# Mutations in a nanobody designed against a TubC docking domain

The target is the TubC N-terminal docking domain-containing protein from a Chloroflexota bacterium.

Target sequence: MSILDELRRRGITVTATEGGRLRLPATTPPATVASIRESRDALLDALQDEAEDAIVSWPRAYQRWLVRTIGFALSEGFSKRESFWMSYRDIQAALEADRARVIAEAAEDGTLRAALDSGFVTLEQVAAGGAA

Starting nanobody, numbered sequentially: EVQLVESGGGTVQPGGSLRLSCEVSGTTGRIDSMGWDRQAPGKQRELVATINSVGTTKYADSVKGRFAISRDKDKNTVYLEMNNLKPEDTAVYYCDVEMELDGGPILLSSWGQGTQVTVSS

In silico complex, binder last:
């Protein structure tokens, strides 16, 4: 069980900022903040591993777009962590927006099955984002 | 403990104006940014506006030109001036704050209880 899993079971939400810092609730107990600080690099690595696992399921065009955006950020002098998180956030948001738009249009047009058959959206995404 | 108290919400007709305030107390570090999110019934929570420690602002596209965020650093208070309000602006508005702990790699975030804004014709 990872330290990230343990924190989540305690209800402590930990995320990475686009600047490669950890963000956590202000209600986090001081002793837990100290422990998180000592494990900072491991937590950031775990968060990035989790994001990279999610990226594997992205459409190939978005994966390529992400790689190019990371490369640009690196060439501008951003660190590896900064370059990853800035780019991941932007491309993930674009993909989520594009999927939401496709679901909404397909729901209005009565073509949700065709959208699912395309492979661009999943049944879980349709249920979570488009049913209302 | 960090406490955020929102005020200034209410009911207004389309085209009207409201000014939200949020007073932050009990901070444990330097405030890095303050802002406002909103959530309408049945919709996802949406960032509305942020202002950082040097006064740089950012707005959601849906509110640009109509809303203005500002802060009073002496009082740790953030304001949202909302003009030309539309029915789609109806939501609970949440104040948020991010604090930098000892200039280090960790940001602490907190949100208020929210204040209701209703725009109805």

All structures and binding outcomes described here are computed predictions rather than measurements.

## Trial 1: I106M and L107F

Both mutations lie in the binder's CDR3 loop. Ile106 rests against target Leu24 and Arg37, while Leu107 lies against target Arg21 and forms backbone hydrogen bonds with Leu22 and Leu24. Predicted affinity is far lower, so the starting design is kept. The variant cannot be placed reliably on the target. Flexible methionine or bulky phenylalanine may fit poorly where branched aliphatic side chains sat, but their effects cannot be separated.

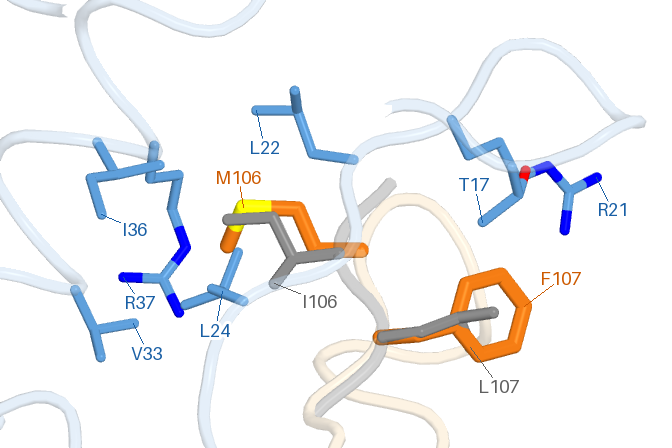
I106M and L107F near target Arg21, Leu24 and Arg37, with old side chains gray, new ones orange and target residues blue. Throughout, dashed lines are the polar contacts of just the one model drawn; the text goes by what most predictions agree on, which may be fewer bonds.

## Trial 2: L107Y and L108I

Binder Leu107, beside target Arg21, becomes tyrosine, and Leu108, which contacts target Leu24 and Ala26, becomes isoleucine. The pair comes out far behind the starting design in the prediction and is dropped. No dependable binding geometry emerges. An aromatic ring at 107, or branching closer to the backbone at 108, could disturb the pairing of the two main chains.

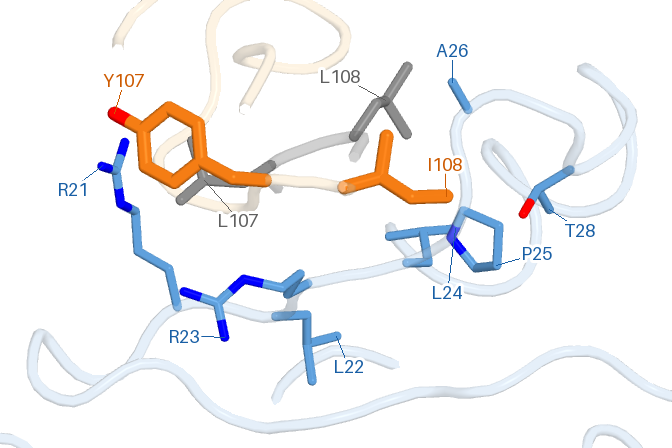
L107Y and L108I laid onto the earlier pose, near target Arg21, Leu24 and Ala26.

## Trial 3: E98Y and S109D

Both CDR3 residues touch target Arg23: Glu98 forms a salt bridge with it, and Ser109 also bonds through its backbone to target Leu24 and Ala26. The prediction puts this variant far behind, and the starting design stays. With the complex uncertain, the cause is unclear, though moving the negative charge to 109 apparently cannot make up for whatever the pair disrupts.

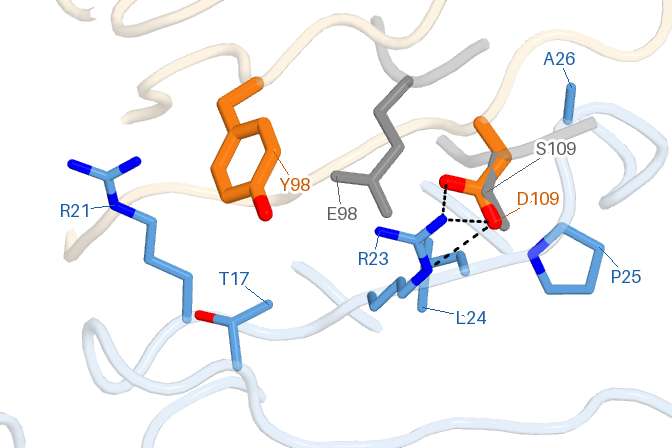
E98Y and S109D with target Arg23, Leu24 and Ala26.

## Trial 4: L108F and S109Q

Larger side chains replace binder Leu108 and Ser109, which run alongside target residues Arg23 to Ala26. Predicted affinity is lower than for the starting design, and neither mutation is retained. The binder's position is too uncertain to assign new contacts. Added bulk may hinder the close approach that backbone hydrogen bonds require.

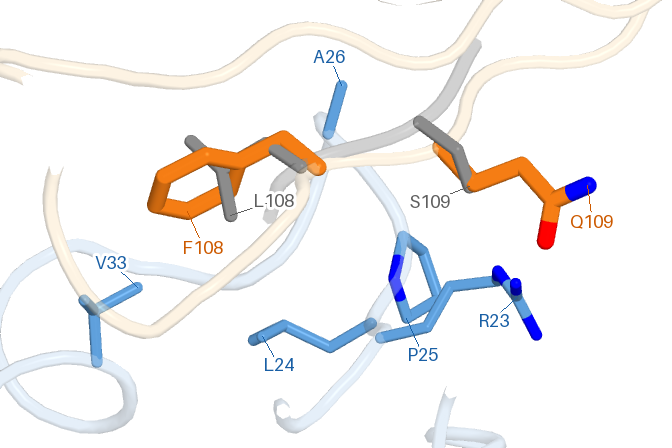
L108F and S109Q beside target Arg23, Leu24, Pro25 and Ala26.

## Trial 5: K58R and I106P

Lys58, in the binder's CDR2, sits near the similarly charged target Arg89, and Ile106 leans on target Leu24 and Arg37. This variant falls far behind in the prediction, leaving the starting design in place. It settles into no trustworthy pose. Proline would shorten the hydrophobic side chain and constrain the CDR3 backbone, making it a likelier cause than the charge-preserving K58R, although neither is tested alone.

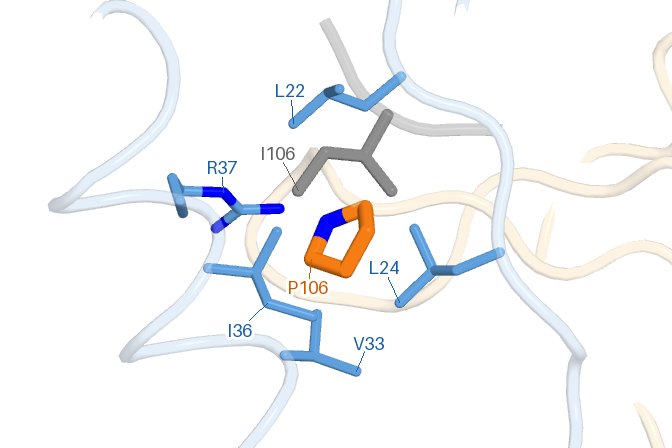
I106P laid onto the earlier pose, near target Leu24, Val33 and Arg37.

## Trial 6: D32Q and L107Y

These binder positions converge on target Arg21, which forms a salt bridge with Asp32 of CDR1 and lies against Leu107. The result is lower predicted affinity, so the starting design remains the best design so far. There is no reliable complex to inspect. Losing the negative charge may matter, but every aromatic replacement of Leu107 has also accompanied a decline, which suggests a preference for leucine.

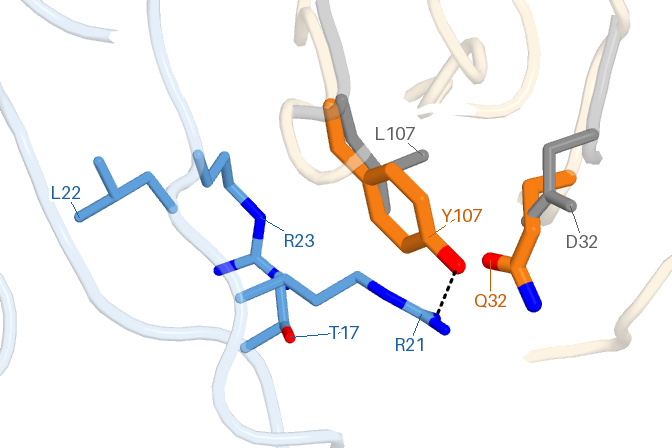
D32Q and L107Y around target Thr17, Arg21 and Arg23.

## Trial 7: M99E and S109R

In CDR3, Met99 only grazes target Ala26, whereas Ser109 contacts target Arg23 and pairs with the backbone of Leu24 and Ala26. The variant comes out ahead in the prediction, and both mutations are carried forward.

Glu99 has no persistent target contact. Arg109 keeps the backbone bonds and lies against Arg23 despite their like charges, and binder Gly104 gains a backbone hydrogen bond to target Arg21. That bond, or broader packing by the longer side chain, may outweigh the repulsion, but neither mutation can be credited alone.

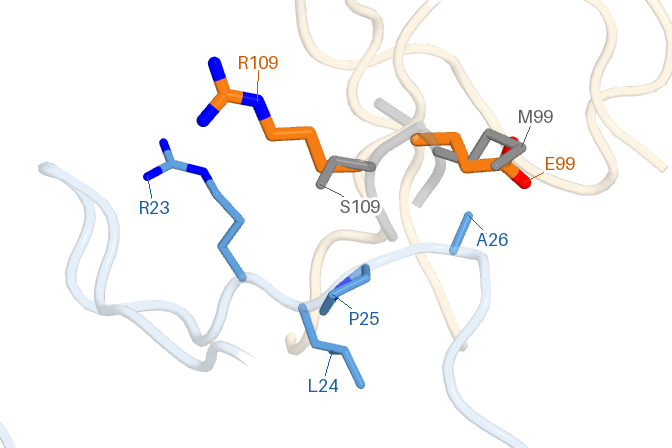
M99E and S109R with target Arg23, Leu24 and Ala26.

## Trial 8: G29L and P105R

Gly29 of CDR1 makes no lasting contact with the target, and Pro105 of CDR3 now only brushes target Arg21, Leu22 and Arg40. Predicted affinity is higher, making this the best design so far.

Leu29 also stays clear of the target, while Arg105 rests against Arg40 and forms a backbone hydrogen bond with it. These contacts point to position 105, without isolating it. Arginines can stack their flat guanidinium groups, which may explain why another like-charge pair is tolerated.

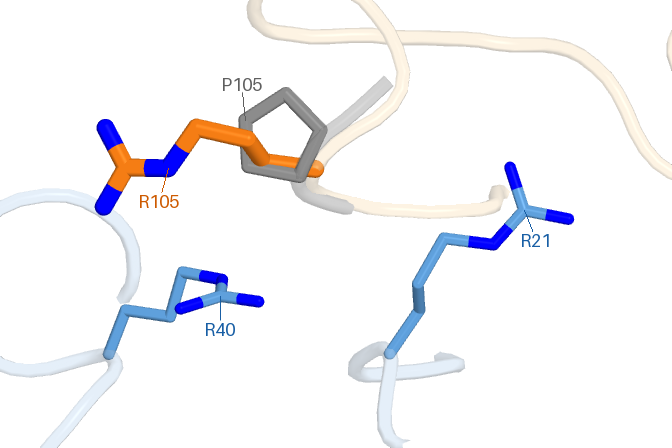
P105R with target Arg21 and Arg40.

## Trial 9: D102L and R109L

Leucine replaces two charged CDR3 residues: Asp102, which lies against target Arg37 in a salt bridge, and Arg109, which engages target Arg23, Leu24 and Ala26. The variant comes out behind in the prediction and is discarded.

The binder adopts a different pose. Leu102 has no stable contact, and Leu109 now pairs with the backbone of target Leu22 and touches Leu24, Val33 and Arg37. Losing the salt bridge may free the loop to shift as the new leucine seeks a hydrophobic surface.

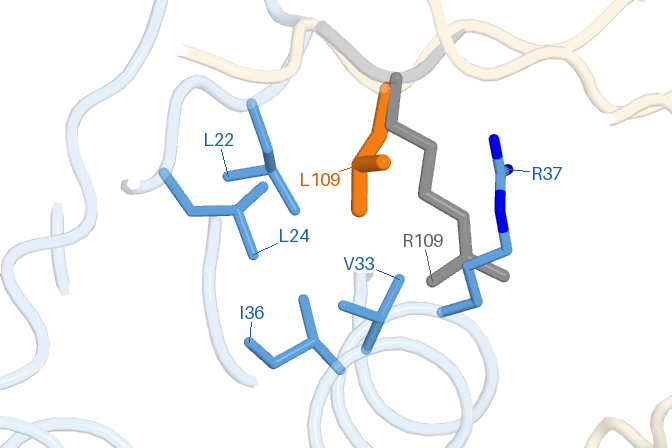
R109L with the old binder laid onto the new pose, near target Leu22, Leu24, Val33 and Arg37.

## Trial 10: R30P and E98Q

Arg30 in CDR1 has no consistent partner on the target, while binder Glu98 holds a salt bridge to target Arg23. Predicted affinity is essentially unchanged, and the best design so far is kept. Gln98 hydrogen-bonds to Arg23, suggesting that a neutral polar group can stand in for the carboxylate.

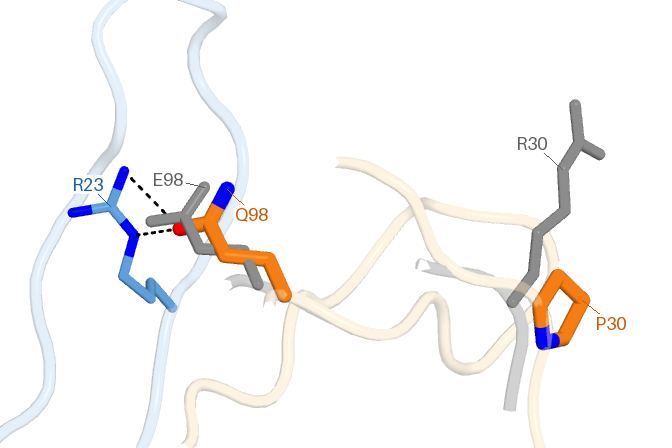
R30P and E98Q, shown with target Arg23.

## Trial 11: D32P and G104R

Both binder residues engage target Arg21, Asp32 by a salt bridge and Gly104 through its backbone. The prediction places the variant far behind, and it is set aside. No convincing pose is found. Removing an acid while adding a positive charge near Arg21 is plausibly unfavorable, and introducing proline or replacing glycine could also distort the loops.

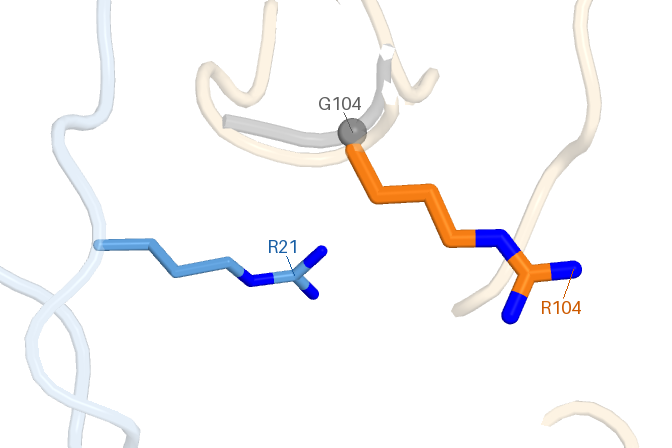
G104R beside target Arg21.

## Trial 12: R105K and I106R

Binder Arg105 lies along target Arg40, and Ile106 meets target Leu24 and Arg37. With these mutations predicted affinity is much lower, so neither is adopted. The new contacts cannot be trusted. Placing a charge against hydrophobic Leu24 seems the likelier problem, although lysine may also fail to reproduce arginine's packing.

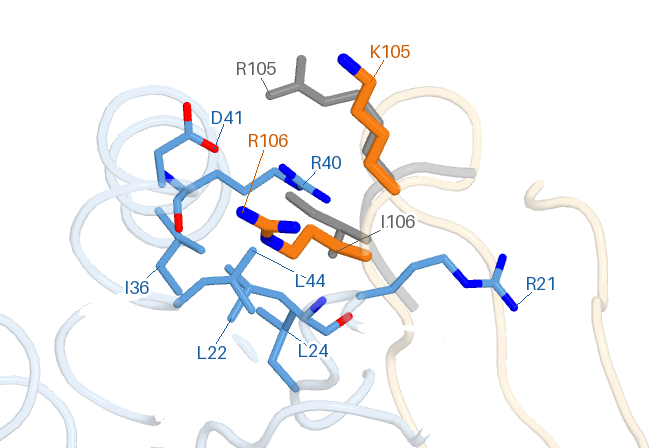
R105K and I106R laid onto the earlier pose, near target Leu24, Ile36 and Arg40.

## Trial 13: E98D and E99M

Binder Glu98, the salt-bridge partner of target Arg23, is shortened by one methylene, and Glu99, which has no regular target contact, reverts to methionine. This pair comes out ahead in the prediction and joins the best design so far.

Asp98 keeps the salt bridge with less packing, Met99 lightly touches target Ala26, and binder Ile106 now also reaches target Arg40. The loop may be seated better, through the shorter acid, the restored methionine or both.

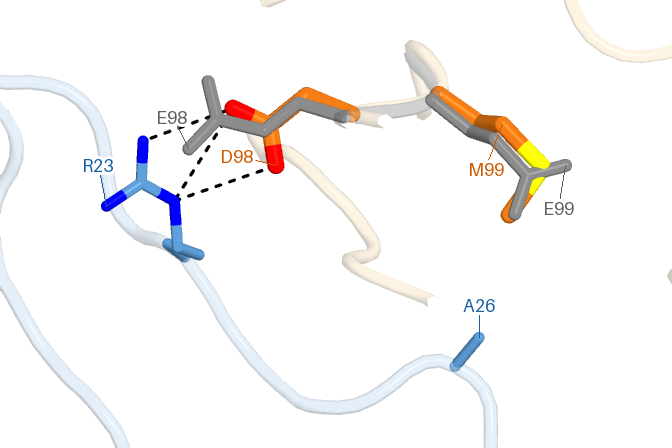
E98D and E99M with target Arg23 and Ala26.

## Trial 14: L101I and R109Y

In CDR3, Leu101 rests on target Arg37, and Arg109 adjoins target Arg23 while bonding to the backbone of Leu24 and Ala26. The variant comes out about level in the prediction and is not taken forward.

Tyr109 preserves the backbone bonds and contacts target Arg23, Leu24 and Pro25. Binder Asp98 gains packing with Arg23, and Glu100 a salt bridge to target Arg21, but Ile101 leaves Arg37 and only skims target Val33. The gains and losses may cancel.

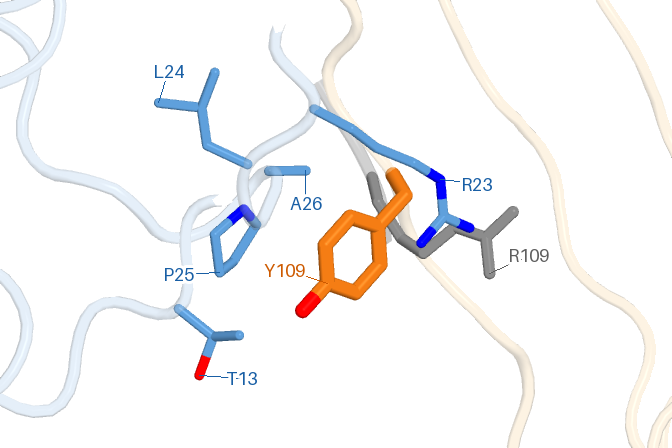
R109Y beside target Arg23, Leu24, Pro25 and Ala26.

## Trial 15: D98Q and L101V

Binder Asp98 pairs its charge with target Arg23, and Leu101 contacts target Arg37. Predicted affinity hardly moves, so the best design so far stands. Gln98 hydrogen-bonds to Arg23, Val101 makes only glancing contact with target Val33, and binder Ile106 loses its contact with target Arg40. Neither the charge at 98 nor the lost packing appears essential.

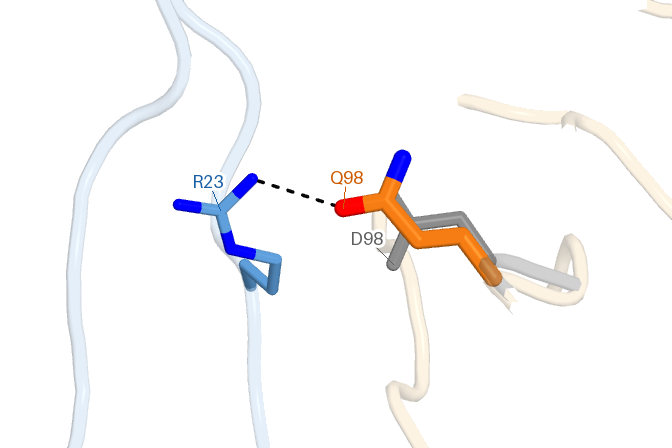
D98Q with target Arg23.

## Trial 16: D102F and I106L

Binder Asp102 forms a salt bridge with target Arg37, and Ile106 sits among target Leu24, Arg37 and Arg40. The pair ends up far behind in the prediction and is rejected. The binder has no well-defined placement. Both hydrophobic replacements of Asp102 accompany declines, as do all replacements of Ile106, so the missing salt bridge, the altered branching or both could be responsible.

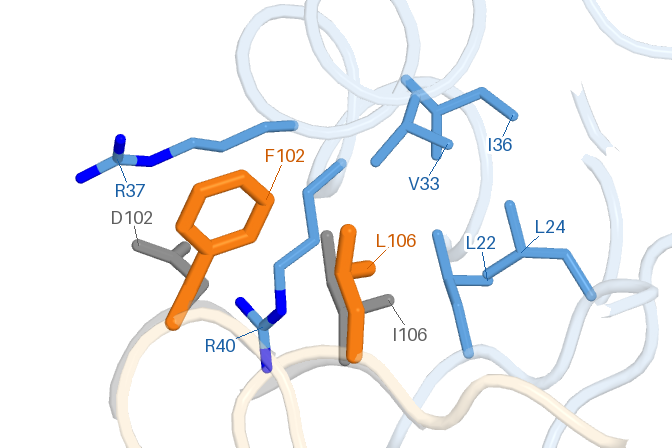
D102F and I106L near target Leu24, Arg37 and Arg40.

## The final design and what the predictions favor

The best design overall comes from trial 13. It carries G29L, E98D, P105R and S109R, and its predicted affinity is far higher than that of the starting nanobody.

Final sequence: EVQLVESGGGTVQPGGSLRLSCEVSGTTLRIDSMGWDRQAPGKQRELVATINSVGTTKYADSVKGRFAISRDKDKNTVYLEMNNLKPEDTAVYYCDVDMELDGGRILLRSWGQGTQVTVSS

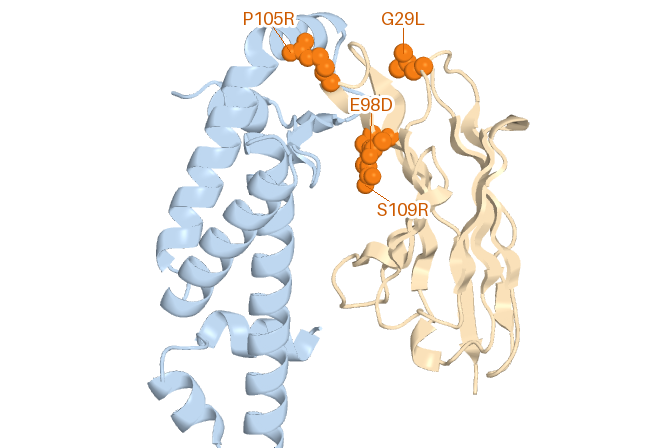
The final complex, with the target pale blue, the binder pale orange and side chains that differ from the start as orange spheres.

The predictions favor a CDR3 that runs along the target's strand, with binder positions 107 and 109 bonding to the backbone of target Leu22, Leu24 and Ala26. Aliphatic Ile106, Leu107 and Leu108 supply the packing, and every variant that alters one of them has lower predicted affinity.

Around this segment, the favored binder meets target arginines with acids: Asp32 for Arg21, Asp98 for Arg23 and Asp102 for Arg37. Glutamine also serves at 98. Binder Gly104 bonds to target Arg21, and binder Lys58 forms a salt bridge with target Glu18. Despite the positive surface, arginine suits binder positions 105 and 109, where it lies against target Arg40 and Arg23, respectively. Tyrosine is tolerated at 109, as are isoleucine and valine at 101.

The predictions argue against replacing Ile106, even with leucine, placing aromatic rings at 107 or 108, removing the acids at 32 or 102, and putting arginine at 104 or leucine at 109. Because every trial pairs two mutations, these preferences for individual positions remain inferences.